# Reading a nanobody interface on a fruit fly oligoribonuclease

The target, a probable oligoribonuclease from the melanogaster group, or possibly one domain of it: MSTDIVWIDMDNSGSDPETDLILNFACFITDKDGNIKSVGPYFAINHPEEKFYKSGSFQMSVARELGVLDRCRNSSVKPEQAEDLMLNYLKNNVPRKACPIAGPFIHIDRVFIKKHMPSVDDYLNHDFVHLINFPNASLAMILFFNEKC

The starting binder, a nanobody (VHH) of 124 residues: QVQLQESGGGLVQAGGSLRLSCATSTHIFSLSRVAWFRQAPGKEREFVAVLRIILGVADYANSVKNRFTISRDNAKNTVYLQMNSLKPEDTAVYYCAARSWLSTDLGRDGFGNWGQGTQVTVSS

Predicted starting complex, target first:
Amino acid sequence: MSTDIVWIDMDNSGSDPETDLILNFACFITDKDGNIKSVGPYFAINHPEEKFYKSGSFQMSVARELGVLDRCRNSSVKPEQAEDLMLNYLKNNVPRKACPIAGPFIHIDRVFIKKHMPSVDDYLNHDFVHLINFPNASLAMILFFNEKC
Amino acid sequence: QVQLQESGGGLVQAGGSLRLSCATSTHIFSLSRVAWFRQAPGKEREFVAVLRIILGVADYANSVKNRFTISRDNAKNTVYLQMNSLKPEDTAVYYCAARSWLSTDLGRDGFGNWGQGTQVTVSS
């Protein structure tokens, strides 16, 4: 099976996948050593306006500060299209069920993907790349160090 | 901890240009995002620009769109902010901030690492 890793960097409207949204999504693929093999899609997701009025989360306040909500409102990518874009990217680049995912807060992000992008979740391996307890490690060093340990 | 050092600030006349630099203490690919913020006297800190390092995709505040460009030099582990067509309202201390791929704390405005800032002054 593939040793490639799917890296995910996304913003959510909060920490509760049942009530909160995926706001934007960025993805790329590396080999096991951290070498970039493919740069994937990057998009904001256009949600119905009423869904943005859930208030109070730290994540939502950051999204407002960084202009992510305006990008969502101006995006042509609806939630179902976002799922299809991601699934098609994965199908063209990695075998089914072969690749773990990685990223900041990836265990939370995986639950959002399972809830909101179930076909993407089903395509991915259920394993994560575990967070490495080595501050300031580069992406390549994180993956390389795991081989030596 | 990622250390960030800004440079390139100074005094410039309106309509002029400056390039700010943000040097990182780690390999730049260990960072998921690098951003610039600014704070003018008596005002709240505001977002300027952000770069997703691996993808090379940038986003900008509306007030600087089409005048400012964020970029990176991977060999130098440095992110730049090219500021063109400067206006007096661009006068501020500019801070770079970073999020690493191994983030365990979002920090201020979603960034756990901050530089000390560099002054940009635009005279009329």
């Amino acid at each position: 099976m593939s040793t490639d890793i799917v890296w995910i960097d996304m913003d959510n409207s909060g920490s509760d996948p049942e009530t909160d949204l995926i706001l934007n999504f960025a993805c790329f693929i590396t080999d096991k050593d951290g070498n970039i093999k493919s740069v994937g899609p990057y998009f904001a997701i256009n949600h119905p306006e009423e869904k943005f009025y859930k208030s109070g989360s730290f994540q939502m306040s950051v999204a407002r500060e960084l202009g992510v909500l305006d990008r969502c409102r101006n995006s042509s990518v609806k939630p179902e299209q976002a799922e299809d874009l991601m699934l098609n990217y994965l199908k063209n680049n990695v075998p089914r069920k072969a690749c773990p995912i990685a990223g900041p807060f990836i265990h939370i992000d995986r639950v959002f993907i399972k809830k909101h992008m179930p076909s993407v979740d089903d395509y991915l391996n259920h394993d994560f790349v575990h967070l490495i307890n080595f501050p300031n490690a580069s992406l390549a060093m994180i993956l390389f160090f795991n081989e030596k340990c | 901890q990622v250390q960030l050092q800004e440079s390139g600030g100074g005094l410039v006349q309106a309509g002029g240009s400056l390039r700010l630099s943000c040097a990182t203490s780690t390999h730049i690919f260990s960072l998921s995002r690098v951003a610039w913020f600014r704070q003018a006297p008596g005002k709240e800190r505001e977002f300027v620009a952000v770069l997703r390092i691996i993808l090379g995709v940038a986003d900008y505040a509306n007030s600087v769109k089409n005048r400012f460009t964020i970029s990176r030099d991977n060999a130098k582990n440095t992110v730049y902010l090219q500021m063109n067509s400067l206006k007096p309202e661009d006068t501020a201390v500019y801070y770079c901030a970073a999020r690493s791929w191994l983030s365990t704390d979002l920090g201020r405005d979603g960034f756990g690492n901050w530089g000390q800032g560099t002054q940009v002054t635009v005279s009329s």

All structures and binding effects here were predicted by computation, and experiments might show otherwise. Numbering runs sequentially along each chain, not by an antibody scheme.

The site combined acidic and hydrophobic surfaces. Binder Arg33 in CDR1 and Arg52 in CDR2 formed salt bridges with target strand residues Asp9 and Asp11. Nearby, binder Trp101 in CDR3 lay against target Trp7, Asp9, Phe28, Gly103 and Pro104. CDR2 covered a strand surface including target Phe28, Val39 and Tyr42, while the framework and the later part of CDR3 met a helical region around target Phe58, Glu65 and Leu66.

## CDR3 along the target's loops and helical edge

With Asp105→Leu + Gly107→Tyr, predicted affinity went down. Both new CDR3 side chains only grazed target Phe105. Their neighbours rearranged: binder Arg108 gained contacts with target Phe105 and Asp109, but binder Leu106 lost its packing against target Phe58 and Phe105. That loss may have outweighed the gains, and the starting design remained the current lead.

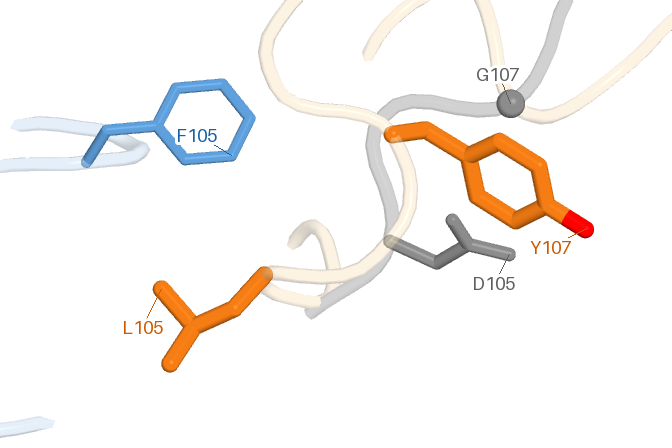
Asp105→Leu + Gly107→Tyr near target Phe105, with the old binder laid onto the new pose, old side chains in gray, new ones in orange and target residues in blue. Throughout, dashed lines are the polar contacts of just the one model drawn; a bond that most other predictions lack is treated as absent in the text.

Versus the current lead, Leu102→Phe + Asp109→Asn was predicted to bind better. Binder Asp109 had held a negative charge close to target Glu65, whereas the neutral Asn formed a hydrogen bond with it. Binder Phe102 only brushed target Leu131. Relief of repulsion was a plausible explanation, although neither CDR3 edit was tested alone. Both were carried forward.

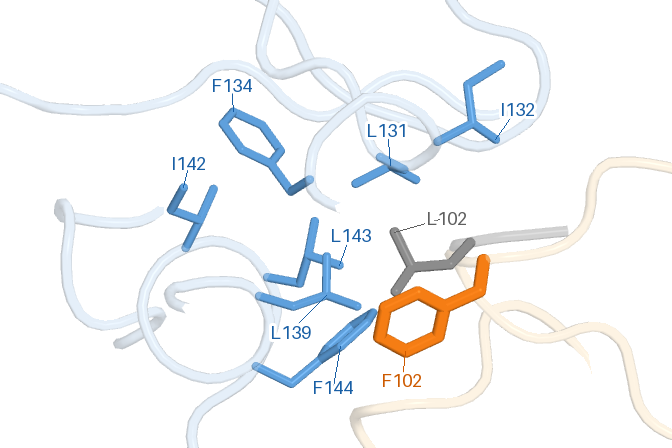
Leu102→Phe among target Leu131, Ile132, Phe134 and Leu139.

Carrying Leu106→Phe, the binder formed a modelled interaction about as strong as the current lead's. The ring kept this CDR3 position's contacts with target Phe58, Gln59 and Phe105 and added target Val62. Leucine apparently supplied enough hydrophobic surface already, and it stayed.

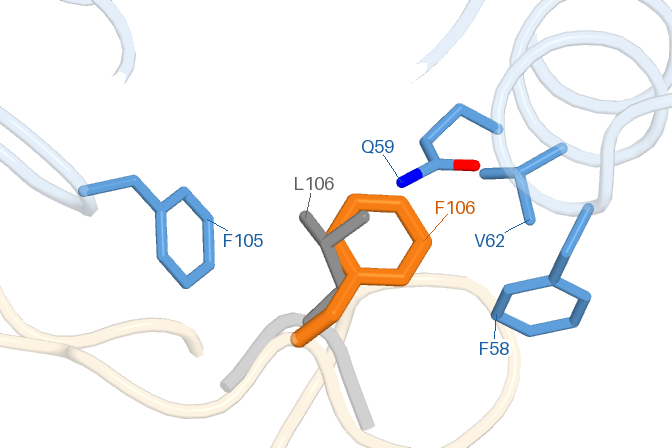
Leu106→Phe beside target Phe58, Gln59, Val62 and Phe105, with the old binder laid onto the new pose.

## Around the acidic strand

For Ser30→Leu + Trp101→Arg, predicted affinity fell sharply. Binder Ser30 in CDR1 had made no lasting contact, while Trp101 had spanned target Trp7, Phe28 and their neighbours. The candidate could not be placed reliably on the target, so its new contacts were unknown. A flexible, charged arginine probably replaced the broad ring poorly, though the other edit may have contributed. Neither was kept.

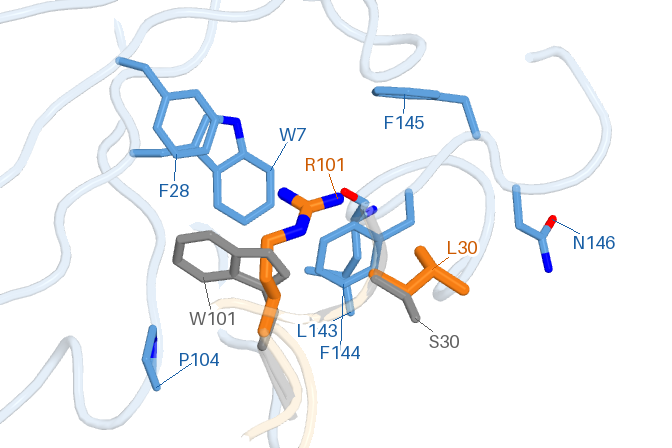
Ser30→Leu + Trp101→Arg laid onto the earlier design's pose, with target residues including Trp7, Phe28 and Pro104.

Compared with the current lead, Arg33→Asn was predicted to bind far worse. Salt bridges to target Asp9 and Asp11 gave way to a hydrogen bond with Asp9. Because this edit stood alone, it was good evidence that the acidic pair favored a long, positive side chain over a short, neutral one. Binder Arg33 was retained.

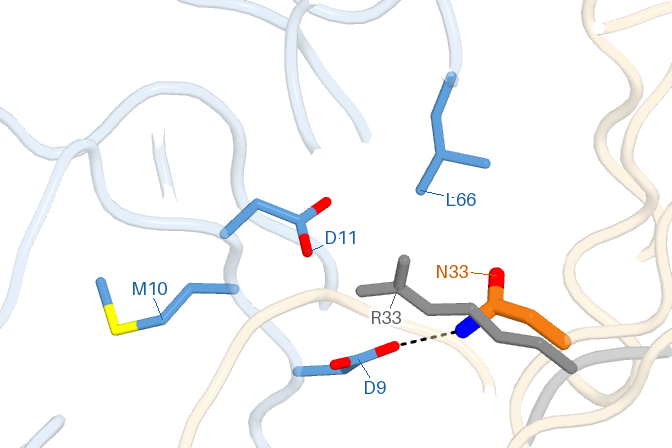
Arg33→Asn facing target Asp9, Met10, Asp11 and Leu66.

## The Tyr42 surface of the target and the interface rim

With Val57→Met in CDR2, the modelled interaction was weaker than the current lead's. Both side chains rested on target Tyr42, so the contacts did not explain the decline. Methionine's flexibility may have carried a cost, and valine stayed.

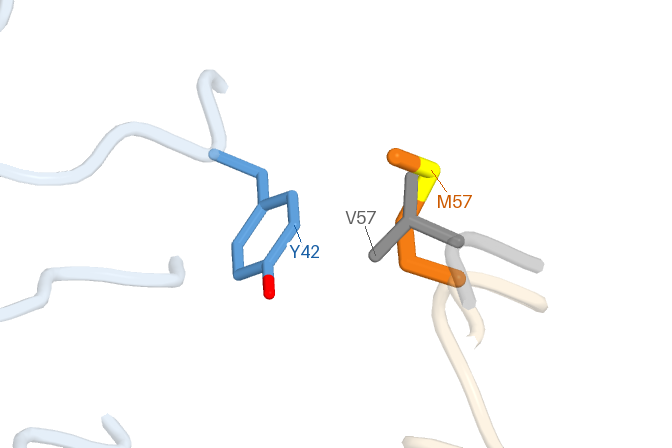
Val57→Met against target Tyr42.

For His27→Val + Thr104→Ser, predicted affinity was essentially flat. In CDR1, valine lost the histidine's faint contact with target Phe145, while in CDR3, serine sat more closely against target Phe105 than threonine had. These changes either mattered little or offset each other, and neither was adopted.

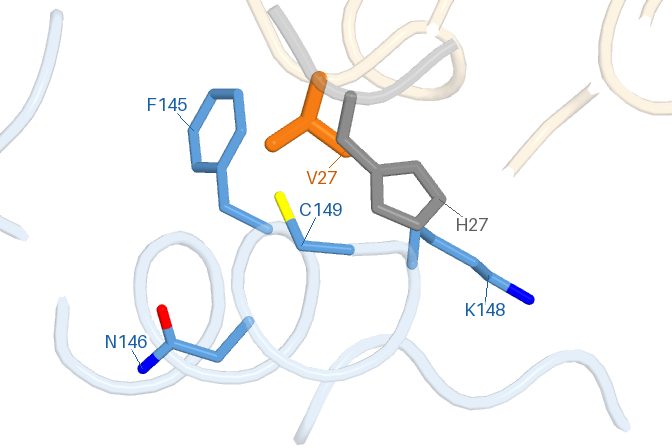
His27→Val near target Phe145, Asn146, Lys148 and Cys149.

Against the current lead, Val57→Phe was predicted to bind worse. The ring met target Tyr42, as valine had, and binder Ile54 gained a contact with target Phe145, so no lost contact accounted for the result. Taken with the methionine candidate, it suggested that this position preferred a compact side chain. Valine again stayed.

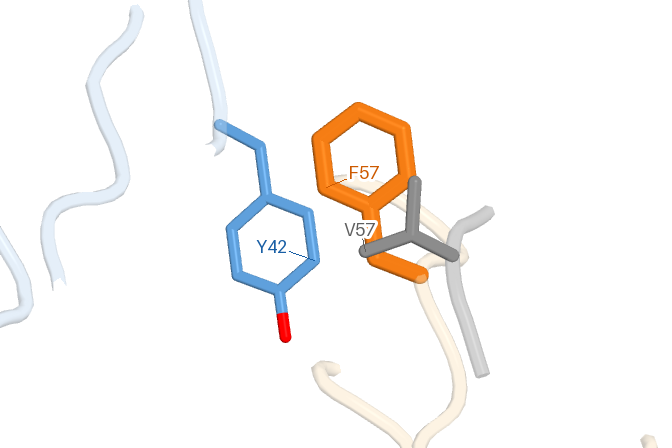
Val57→Phe against target Tyr42.

Carrying Leu55→Tyr + Asp105→Ala, the binder roughly matched the current lead in computed binding strength. In CDR2, tyrosine gained a hydrogen bond to the backbone of target Cys27 but gave up leucine's packing against target Phe28, perhaps an even exchange. Alanine in CDR3 lost only a glancing contact with target Phe105. The pair was not carried forward.

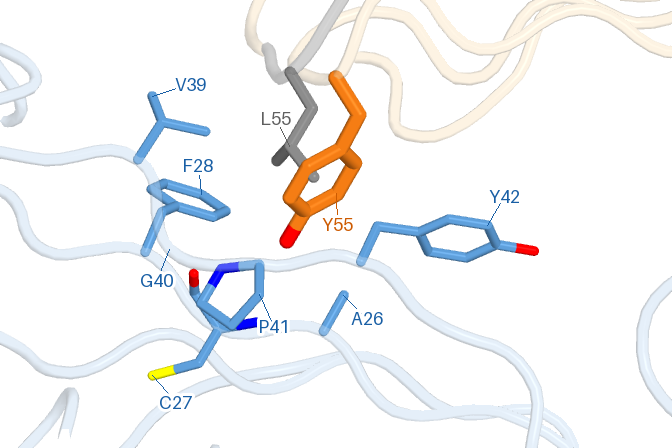
Leu55→Tyr among target Ala26, Cys27, Phe28, Val39 and Tyr42.

## From the central strands to the helical patch

With Ser32→Ile + Arg108→Ser, predicted affinity went up. Binder Ser32 in CDR1 had scarcely reached target Asp9, whereas the larger isoleucine packed against target Asp9 and Pro104. In CDR3, Ser108 lightly touched target Phe58 and Val62, where arginine had found no stable partner. Binder Arg45 also gained a salt bridge with target Glu65. Better filling beside the proline may have helped, but the edits could not be separated. Both entered the current lead.

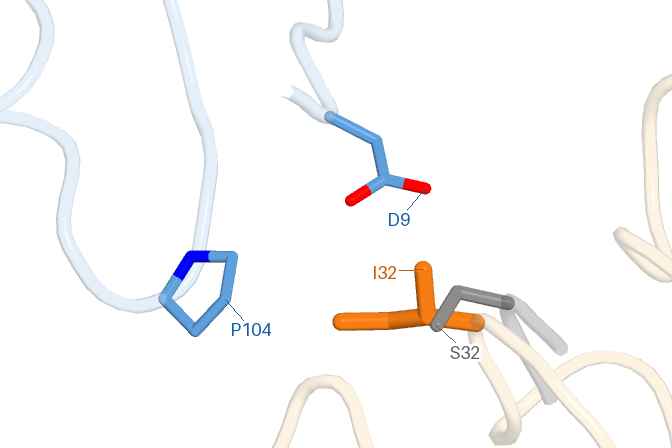
Ser32→Ile beside target Asp9 and Pro104.

Versus this lead, Trp101→Val + Asn109→Met was predicted to bind far worse. Tryptophan had covered target Trp7, Phe28, Gly103, Pro104 and Leu131, but valine only skimmed target Ile132. Methionine touched target Glu65 without the asparagine's hydrogen bond, and the binder shifted on the target. Lost aromatic packing and lost hydrogen bonding could both have contributed. The candidate was dropped.

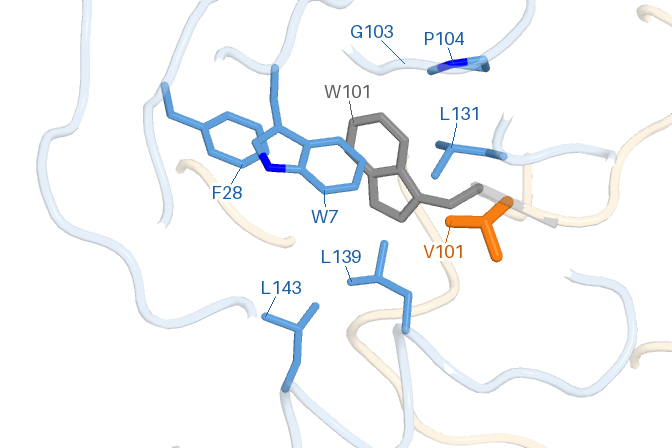
Trp101→Val with target residues including Trp7, Phe28, Pro104 and Leu131.

Carrying Leu106→Val + Phe111→Asp, the binder formed a much weaker modelled interaction than the current lead. Both CDR3 positions disengaged: the shorter valine no longer reached target Phe58 and Phe105, and aspartate lost the ring's contact with target Leu66. Removing hydrophobic cover from this side of the site was the likely cost, and neither edit was kept.

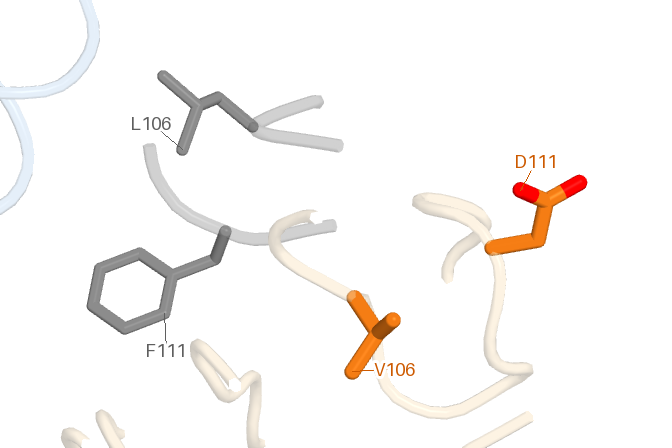
Leu106→Val + Phe111→Asp, with the old binder laid onto the new pose and no target residue near enough to draw.

## The hydrophobic patches under CDR2 and CDR3

For Leu55→Phe, predicted affinity rose. In the current lead, leucine had contacted target Phe28 and Val39, and the ring extended that reach to target Ala26, Cys27 and Tyr42. Elsewhere, binder Phe29 met target Ile36 and binder Arg52 hydrogen bonded to target Tyr42, while binder Arg33 lost its bridge to target Asp9. The gain could have come from the ring or from these wider adjustments. This candidate became the current lead.

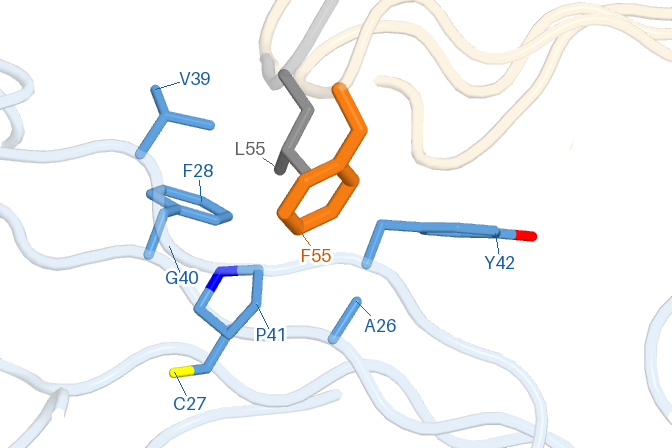
Leu55→Phe among target Ala26, Cys27, Phe28, Val39 and Tyr42.

Relative to that lead, Phe102→Val + Phe111→Asp was predicted to bind far worse. Valine preserved the contact with target Leu131, but aspartate again lost hold of target Leu66. The two large declines sharing Phe111→Asp suggested that a charge suited this nonpolar spot poorly, although that edit was never isolated. The pair was discarded.

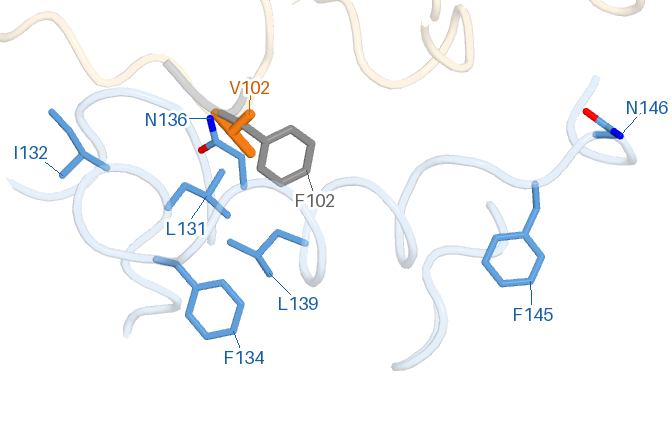
Phe102→Val near target Leu131, Ile132, Phe134 and Leu139.

With Phe29→Tyr + Ile54→Val, the modelled interaction about equalled the current lead's. Tyrosine in CDR1 still lay against target Ile36, and valine in CDR2 still met target Phe28 and Val39. These conservative edits seemed to preserve the existing fit, and the current lead was unchanged.

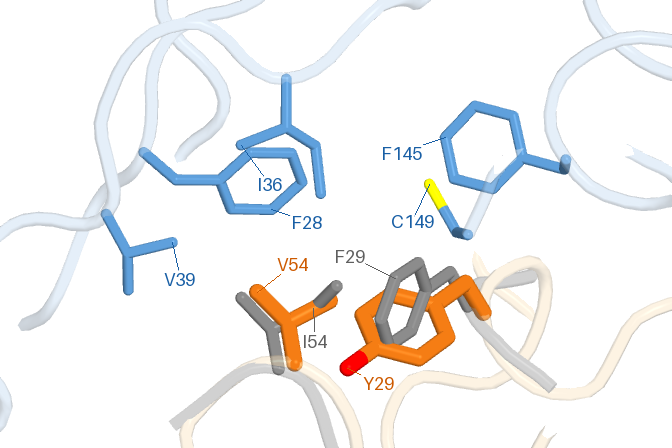
Phe29→Tyr + Ile54→Val beside target Phe28, Ile36 and Val39.

## The CDR1 edge and the strand surface

For Thr26→His + Trp101→Met, predicted affinity dropped steeply. Histidine in CDR1 reached target Phe144, where threonine had had no regular partner. Methionine kept target Trp7 and Phe28 and added Leu143, but lost target Ile8, Asp9, Gly103 and Pro104, and the binder's pose moved. Hydrophobicity alone seemed unable to replace tryptophan's broad, flat shape, though histidine's share was unknown. Neither edit was retained.

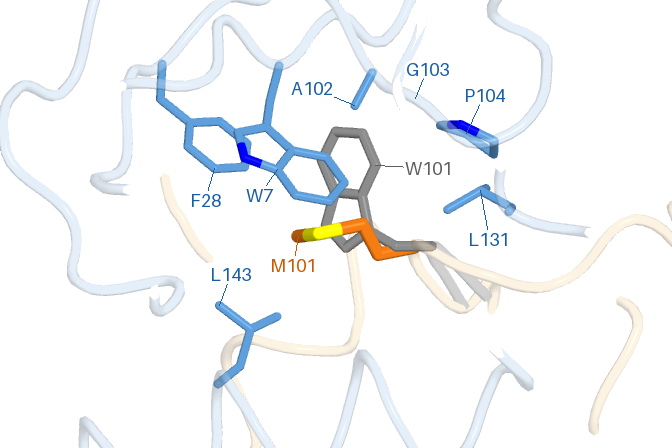
Trp101→Met among target Trp7, Phe28, Gly103, Pro104 and Leu143.

Versus the current lead, Phe55→Ala was predicted to bind about equally well. Alanine gave up the ring's extensive packing and only grazed target Val39 and Tyr42. Meanwhile, binder Arg33 regained its salt bridge with target Asp9, and binder Arg52 gained one with target Asp11. These may have compensated, so the earlier gain from phenylalanine could not be read as a simple need for bulk. Binder Phe55 stayed.

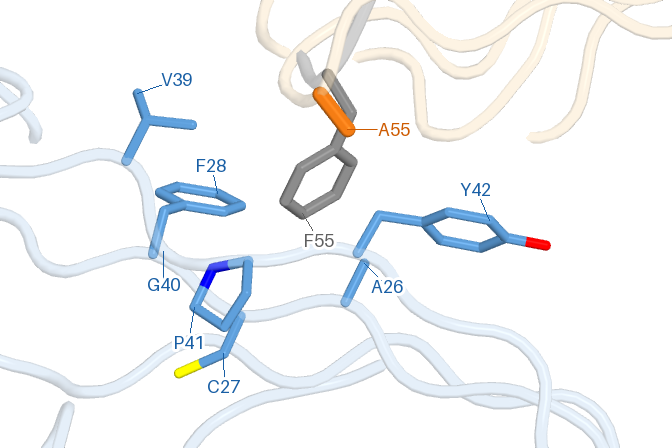
Phe55→Ala facing target Ala26, Cys27, Phe28, Val39 and Tyr42.

Carrying Thr26→Gln, the binder formed a computed interaction on a par with the current lead's. The longer side chain reached target Met141, whereas threonine had made no persistent contact, and binder Arg33 lost its packing against target Leu66. An extra contact at the rim apparently brought no net benefit, and the edit was left out.

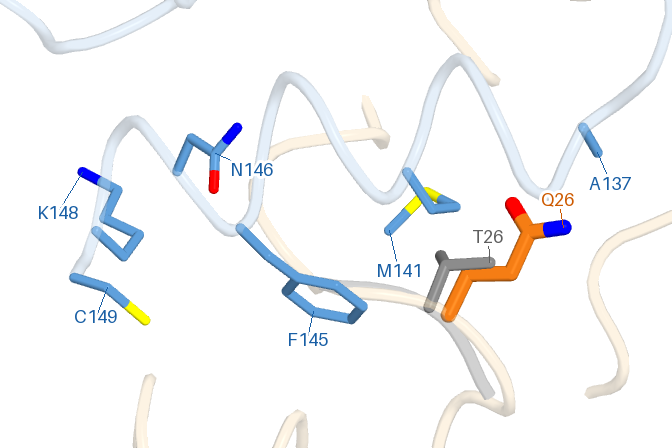
Thr26→Gln near target Ala137, Met141 and Phe145.

## The whole interface

The best design carried Ser32→Ile + Leu55→Phe + Leu102→Phe + Arg108→Ser + Asp109→Asn. It was predicted to bind far better than the starting nanobody, and its interface was modelled with confidence.

Its sequence: QVQLQESGGGLVQAGGSLRLSCATSTHIFSLIRVAWFRQAPGKEREFVAVLRIIFGVADYANSVKNRFTISRDNAKNTVYLQMNSLKPEDTAVYYCAARSWFSTDLGSNGFGNWGQGTQVTVSS

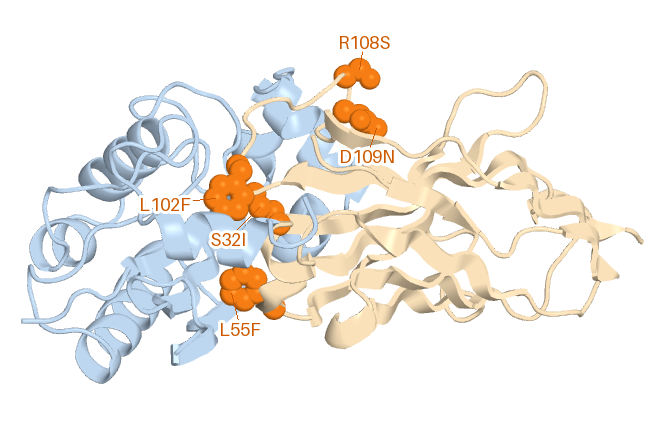
The final complex, with the target in pale blue, the binder in pale orange and side chains that differ from the start as orange spheres.

The predictions favored a long, positive side chain at binder position 33, facing target Asp9 and Asp11, with hydrophobic packing around it. That packing came from a broad aromatic Trp101 over target Trp7, Phe28 and Pro104, from binder Phe111 against target Leu66, and from leucine or phenylalanine at binder position 106 against target Phe58 and Phe105. The evidence for binder Trp101 and Phe111 was consistent but came only from paired edits.

On the strand surface, the predictions favored compact valine at binder position 57 and phenylalanine over leucine at 55, although alanine did about as well there as phenylalanine. They also favored two binder pairs: Ile32 with Ser108, and Phe102 with a neutral Asn109 near target Glu65. The changes to avoid were those that accompanied predicted losses: removing the charge at binder position 33, enlarging 57, replacing the tryptophan at 101, pulling 106 away from its aromatic partners, and placing an acid at 111.